The surface covered by this binder was a patch of strands and loops, where aromatic and leucine side chains lay beside charged residues and exposed backbone. It belonged to a DUF2158 domain-containing protein from Dyadobacter sp. CECT 9275.

Target sequence: MKVPNTFPRNYSNPEWCPIQIYRKGDTIVLKLNKYHVPLSPGAGNAMESEDHPILGKVILHFHPIANVVFVSLFGEVIRFNEDTCLN

Starting minibinder, 91 residues: SYEEVAKEALKTLERILNASPKGLSEKEKKEIMDYLRKLLEKYADKPDGKIYAKDFDKVMDEFEEKYKNALDPFDLRLIRLNRRYKFVPNN

Computed backbone of the complex, before any changes:
């Protein structure tokens, strides 16, 4: 699945923060901690932001098979696993 | 360059402070900014004029220790993510 069509979707990385990907109207938005970053389609299976005043340009990649997303932030790639566990 | 690394770290901190939901006073913002600036200046006299990754890590460790209760850990991580600039490996 390239880009999910059911929202919101929640992901986490224990070294960072939980994130949420949600739809606001026709726009996909990434919630990264307290920051809300509108995204538009990028290359391939990627979505990307305009330059955010604090976060810079953010790129979101959906894993083609696993319930995982990768967030590129300042040139670093951070893996977030989908929150499906209720522990 | 060291100057570019320092400039970007301070710019990121300033943006974080200005967007803070706490509504920090200009005096509080200046104090926090001045502390990071002073830490960055502590490492400015490297013989080759470059910042090493471990030296920037030391700056951020000291900064976080002082402000870990005043600043969001995520924001502190953002300042530390100054990876658009080339750091010299630790010697």
């Amino acid at each position: 699945m390239k880009v999910p069509n059911t929202f919101p979707r929640n992901y986490s990385n224990p070294e960072w923060c939980p994130i949420q990907i949600y739809r606001k109207g026709d726009t996909i938005v990434l919630k990264l901690n307290k920051y809300h970053v509108p995204l538009s389609p990028g290359a391939g299976n990627a979505m990307e932001s305009e330059d955010h005043p604090i976060l810079g340009k953010v790129i979101l990649h959906f894993h083609p098979i696993a319930n995982v997303v990768f967030v590129s932030l300042f040139g670093e790639v951070i893996r977030f696993n989908e929150d499906t566990c209720l522990n | 360059s060291y100057e570019e690394v320092a400039k970007e770290a301070l710019k990121t901190l300033e943006r974080i402070l200005n967007a803070s939901p706490k509504g920090l006073s200009e005096k509080e913002k200046k104090e926090i900014m001045d502390y990071l600036r002073k830490l960055l200046e502590k490492y400015a006299d490297k013989p080759d004029g470059k910042i090493y990754a471990k030296d920037f890590d030391k700056v951020m460790d000291e900064f976080e220790e002082k402000y870990k209760n005043a600043l969001d850990p995520f924001d502190l991580r953002l300042i530390r993510l100054n990876r658009r600039y080339k750091f010299v490996p630790n010697n």

Helix 4 of the binder made most of the initial contacts, helped by helix 1 and a loop. Each mutant was built from and compared with the best design so far, called the reference. Every structure and binding effect here was a model's plausible guess, computed and never measured.

The first mutant combined F74L, L78Y and L81Y on helix 4. Binder F74 had rested against target W16, C17, L32, N33, Y35 and L55, binder L78 against target L55 and L73, and binder L81 against target W16, L73, F74 and E76. When these replacements went in, we saw far looser predicted binding. No reliable pose emerged, perhaps because so much hydrophobic surface changed shape at once.

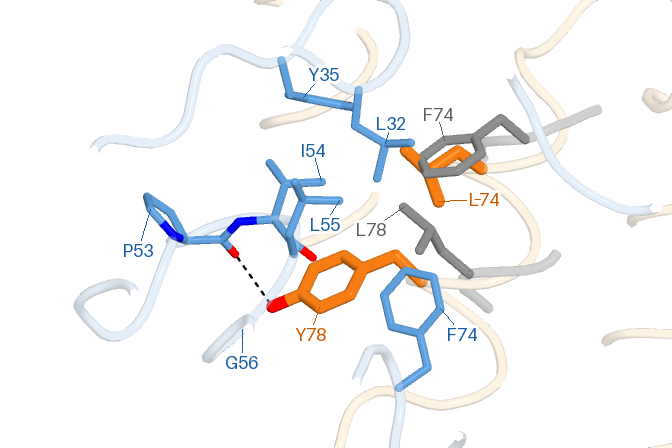
F74L and L78Y near target L32, Y35, L55 and F74, with old side chains gray, new ones orange and target residues blue. In every panel, a dashed line is a polar contact in that particular model; only those that persist from model to model count as bonds in the text.

Next came R77K and R83F, also on helix 4. Binder R77 had hydrogen-bonded to the backbone of target E15 and leaned on target W16, while binder R83 had no steady partner. Given this pair, the binder was predicted to bind better, and it became the reference. K77 kept both interactions and added packing against target E15. Binder R15 and I16 gained contact with target I54, and binder P21 with target K34, while binder F74 lost target L55 and binder L78 lost target L73. The interface seemed to have resettled, though neither replacement could be credited alone.

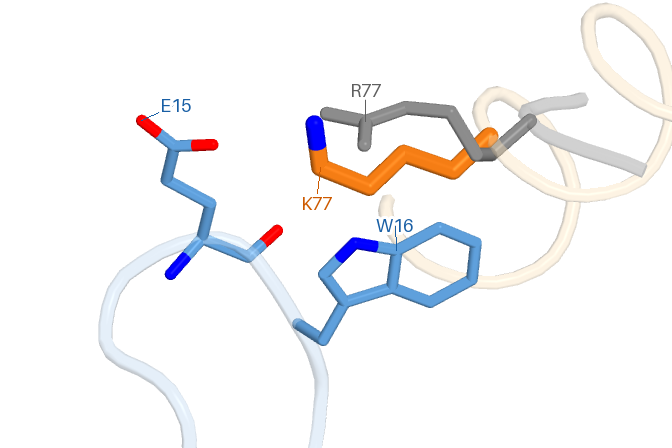
R77K beside target E15 and W16.

L78K and R84T were examined together. Binder L78 now lay against target Y35, L55 and F74, and binder R84 made no lasting contact. Predicted binding was greatly diminished. The model could not place the mutant with confidence, plausibly because a lysine charge is costly to bury among hydrophobic side chains.

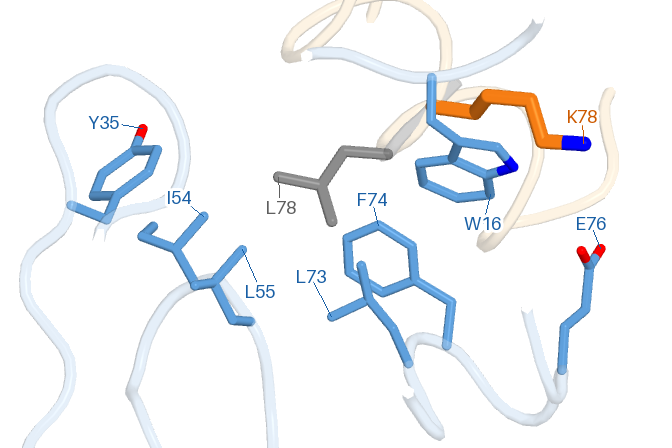
L78K among target Y35, L55, L73 and F74.

Another mutant carried A19Y, K77S, L78F and R84A. On helix 1, A19 had grazed target K34, Y35 and I54. On helix 4, K77 had held target E15 and W16, L78 had occupied its hydrophobic patch, and R84 had no regular partner. The computed verdict was a large setback, with no dependable pose. Crowding by the new rings or loss of the lysine's contacts could have contributed.

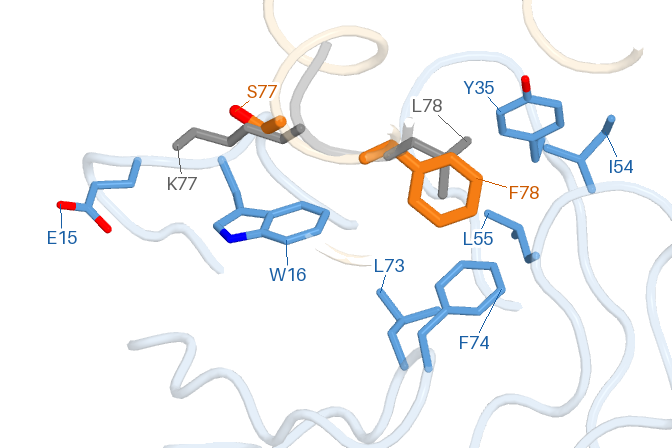
L78F and K77S with target E15, W16, Y35, L55 and F74.

R15A and L78G shortened two binder side chains. R15 had hydrogen-bonded to the backbone of target P53 and touched target I54, while L78 had met target Y35, L55 and F74. With both introduced, we saw much looser modelled binding and no trustworthy placement. Both helices probably lost packing, and glycine also tends to destabilize a helix.

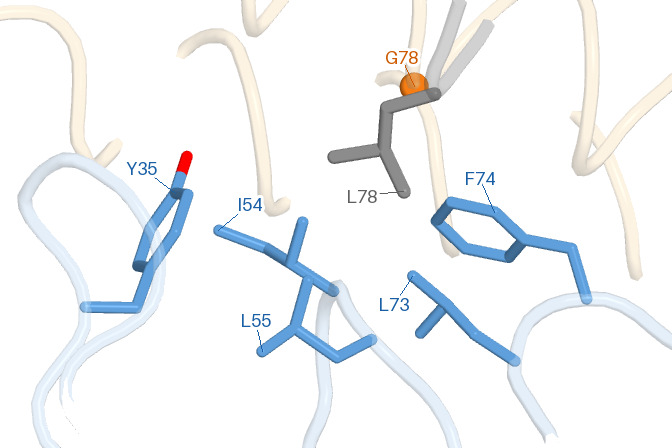
L78G facing target Y35, I54, L55, L73 and F74.

K77Y alone replaced the binder lysine that touched target E15 and W16. Given tyrosine, the binder was expected to bind worse. The ring still met target W16, but the packing and backbone hydrogen bond with target E15 were gone. Lysine and arginine had both made that bond, suggesting that a flexible, positive donor suited this spot.

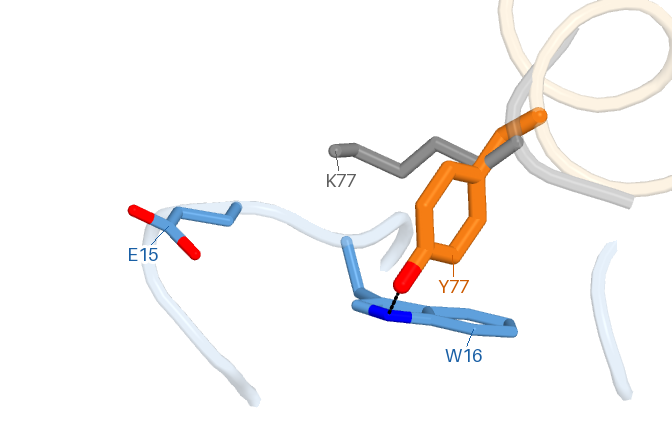
K77Y next to target E15 and W16.

L78E and Y85I were examined on helix 4, where both original residues touched target F74, and the leucine also met target Y35 and L55. Predicted binding was sharply diminished, leaving no credible pose. A carboxylate would likely have given up water here for little in return, although the lost tyrosine could also have mattered.

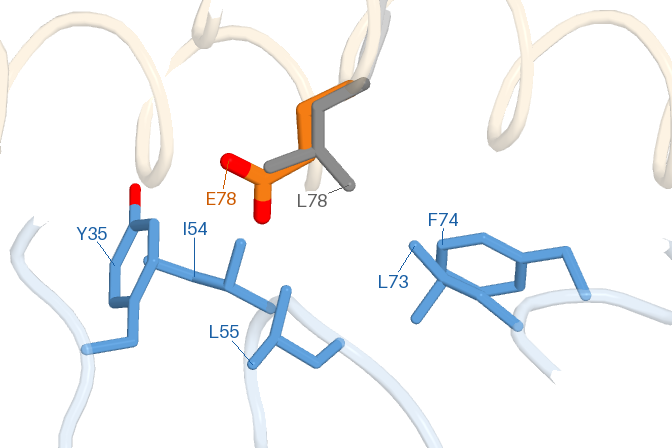
L78E laid onto the earlier design's pose, near target Y35, L55 and F74.

A19E, F74R and L78F followed. Binder A19 had brushed target K34, Y35 and I54, binder F74 had nestled against target W16, C17, L32, N33 and Y35, and binder L78 against target Y35, L55 and F74. In sum, the prediction was a major setback. No pose was certain enough to interpret, but trading a well-packed ring for a charge was one plausible cause.

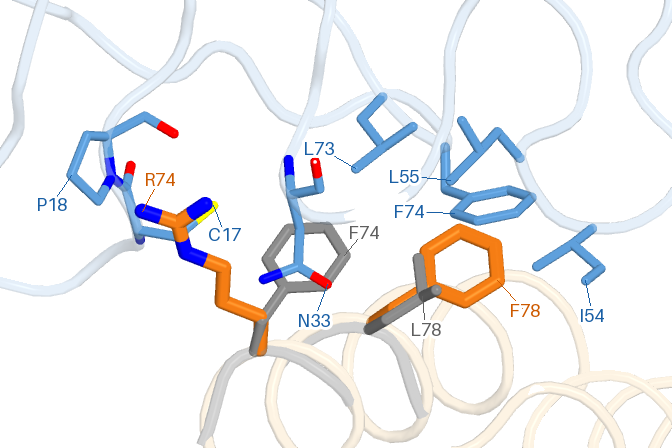
L78F and F74R laid onto the earlier design's pose, near target C17, N33, L55 and F74.

F74T and R84T changed that same binder ring and an arginine with no stable target contact. On introducing them, we saw looser predicted binding. T74 reached only target C17 and N33. Binder L78 picked up target W16, but binder D72 lost its salt bridge to target K34. Threonine was probably too small to span the surface that phenylalanine had covered.

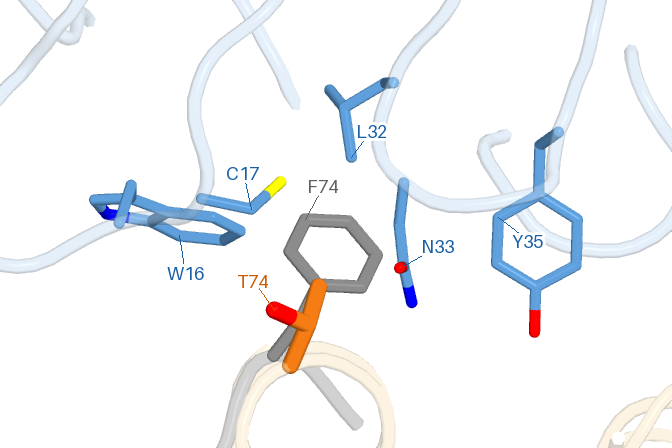
F74T with target W16, C17, L32, N33 and Y35.

D72K, F74L and N82R came as a set. Binder D72 had paired with target K34, binder F74 had covered the patch around target W16 and Y35, and binder N82 had touched target F74. Given all three, the binder was predicted to bind far worse, and its placement was uncertain. Repulsion between lysines and loss of the ring were both possible reasons.

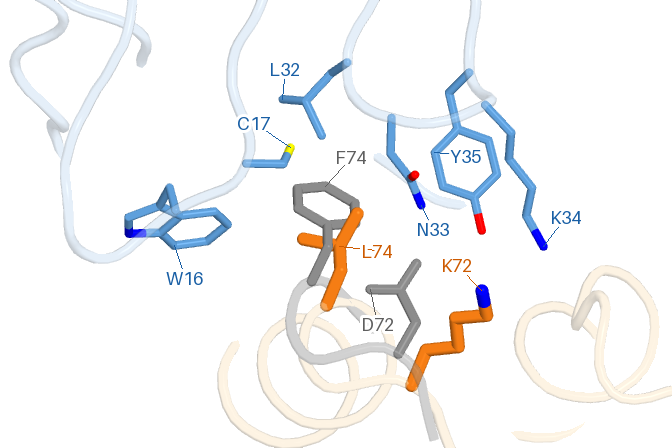
F74L and D72K near target W16, N33, K34 and Y35.

N82L was examined by itself, changing the helix 4 asparagine that rested on target F74. Predicted binding was enhanced, and this mutant became the reference. L82 kept that contact, while binder T12 gained one with target I54. Leucine likely offered the aromatic ring a better partner than a polar amide did, and it also favors helices.

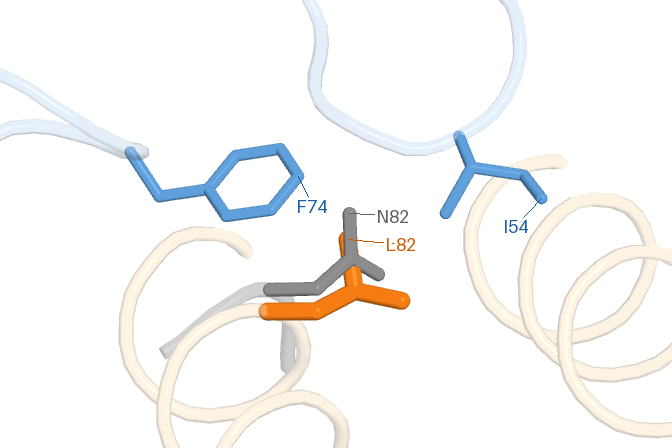
N82L with target I54 and F74.

The binder then received M33I, Y35K and K38S on helix 2, plus D48N in a loop. None of the old residues had steadily touched the target. The computed verdict was an improvement, and all four were carried forward. The new residues made no steady target contact either, so the contacts did not explain the gain.

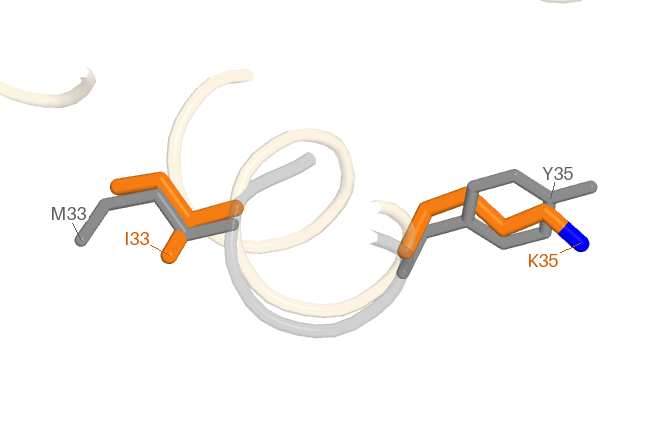
Binder replacements M33I and Y35K, with no target residue close enough to draw.

L78R changed only the binder leucine lying against target Y35, L55 and F74. With arginine introduced, we saw far looser predicted binding and no reliable pose. This time the loss could be assigned to position 78. Together with the earlier mutants, it suggested a need for a medium-sized, nonpolar side chain.

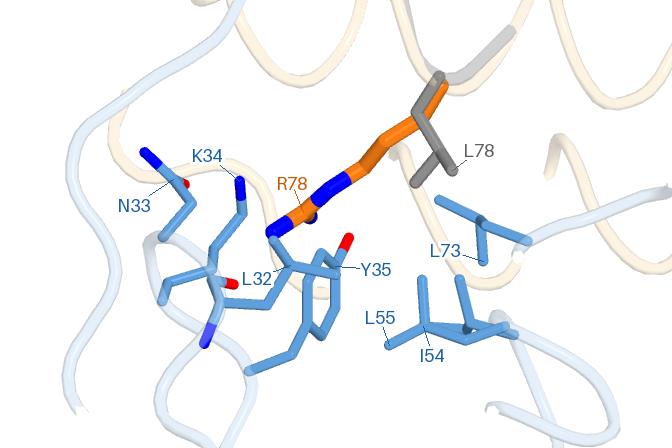
L78R laid onto the earlier design's pose, near target K34, Y35, L55 and L73.

D72Y and F74L replaced the binder's loop aspartate, paired with target K34, and its ring on the patch around target W16. Given these, the binder was expected to bind much worse. Y72 only skimmed target K34, and L74 kept target W16, C17 and N33 but missed L32 and Y35. Threonine had missed those two as well, so phenylalanine's reach probably mattered, though its share of the loss was not isolated.

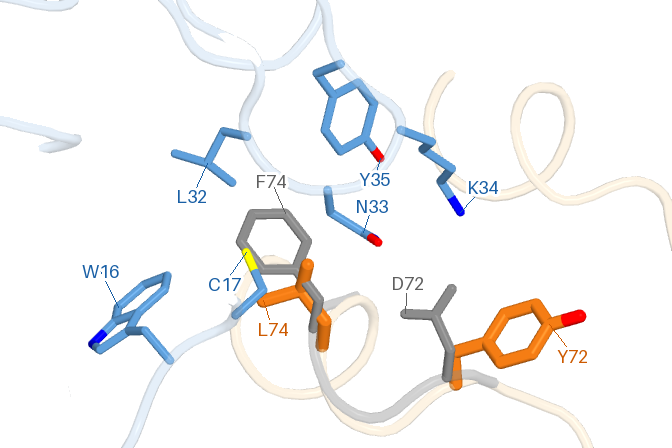
F74L and D72Y with target W16, L32, K34 and Y35.

D72I, D75Y and L81M were examined together. Both binder aspartates had formed salt bridges with target K34, and D75 had also hydrogen-bonded to target Y35. Binder L81 had sat against target W16, L73, F74 and E76. Modelled binding was severely diminished, without a convincing pose. Depriving the target lysine of both acidic partners may have been costly, as may the altered packing at position 81.

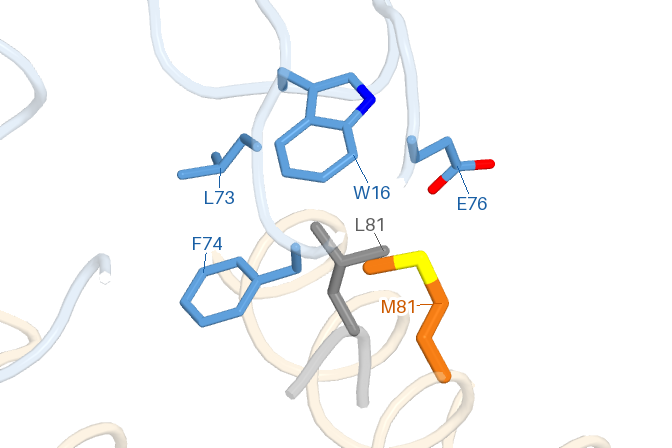
L81M among target W16, L73, F74 and E76.

T12R on helix 1 arrived with L71I and D72E in a loop. Binder T12 had touched target I54, L71 had no steady partner, and D72 had paired with target K34. In sum, the prediction was an improvement, giving a new reference. R12 formed a salt bridge with target D51, hydrogen-bonded to the backbone of target H52 and P53, and lay against target P53 and F74. Binder E72 merely grazed target K34, so the old salt bridge there appeared dispensable. The arginine's network was the likeliest source of the gain, but it was never tested alone.

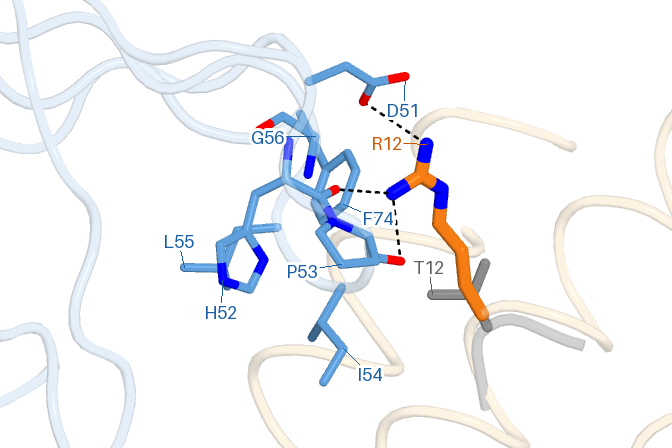
T12R beside target D51, H52, P53, I54 and F74.

That mutant was the best design overall, predicted to bind far better than the start, with a confidently modelled interface. It carried T12R, M33I, Y35K, K38S, D48N, L71I, D72E, R77K, N82L and R83F.

Final sequence: SYEEVAKEALKRLERILNASPKGLSEKEKKEIIDKLRSLLEKYADKPNGKIYAKDFDKVMDEFEEKYKNAIEPFDLKLIRLLFRYKFVPNN

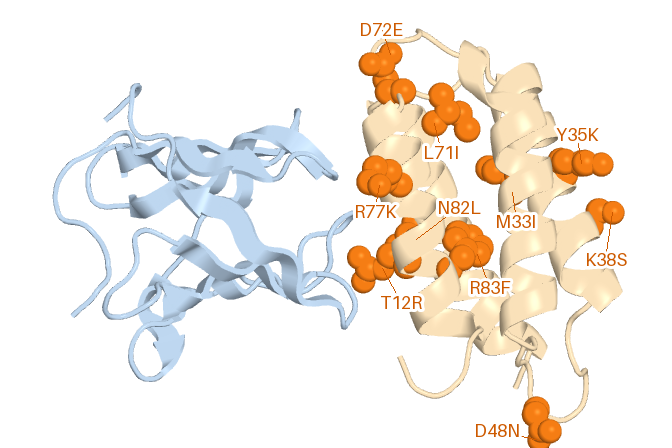
The whole final complex, with the target pale blue, the binder pale orange and side chains that differ from the start as orange spheres.

The predictions favored a hydrophobic face on binder helix 4. Phenylalanine at 74 spanned target W16, C17, L32, N33 and Y35, and leucine at 78 met target Y35, L55 and F74. Leucines at 81 and 82 and tyrosine at 85 gathered around target F74, with the benefit of leucine over asparagine at 82 shown on its own.

Around that face, they favored polar binder side chains with specific partners: lysine at 77 for the backbone of target E15, aspartate at 75 for target K34 and Y35, and arginines at 12 and 15 for the target loop from D51 to I54. The clearest things to avoid were arginine at binder position 78 and tyrosine at 77. On the less direct evidence of combined replacements, the predictions also disfavored other charges, rings or glycine at 78, smaller or charged residues at 74, and removing both acidic partners of target K34.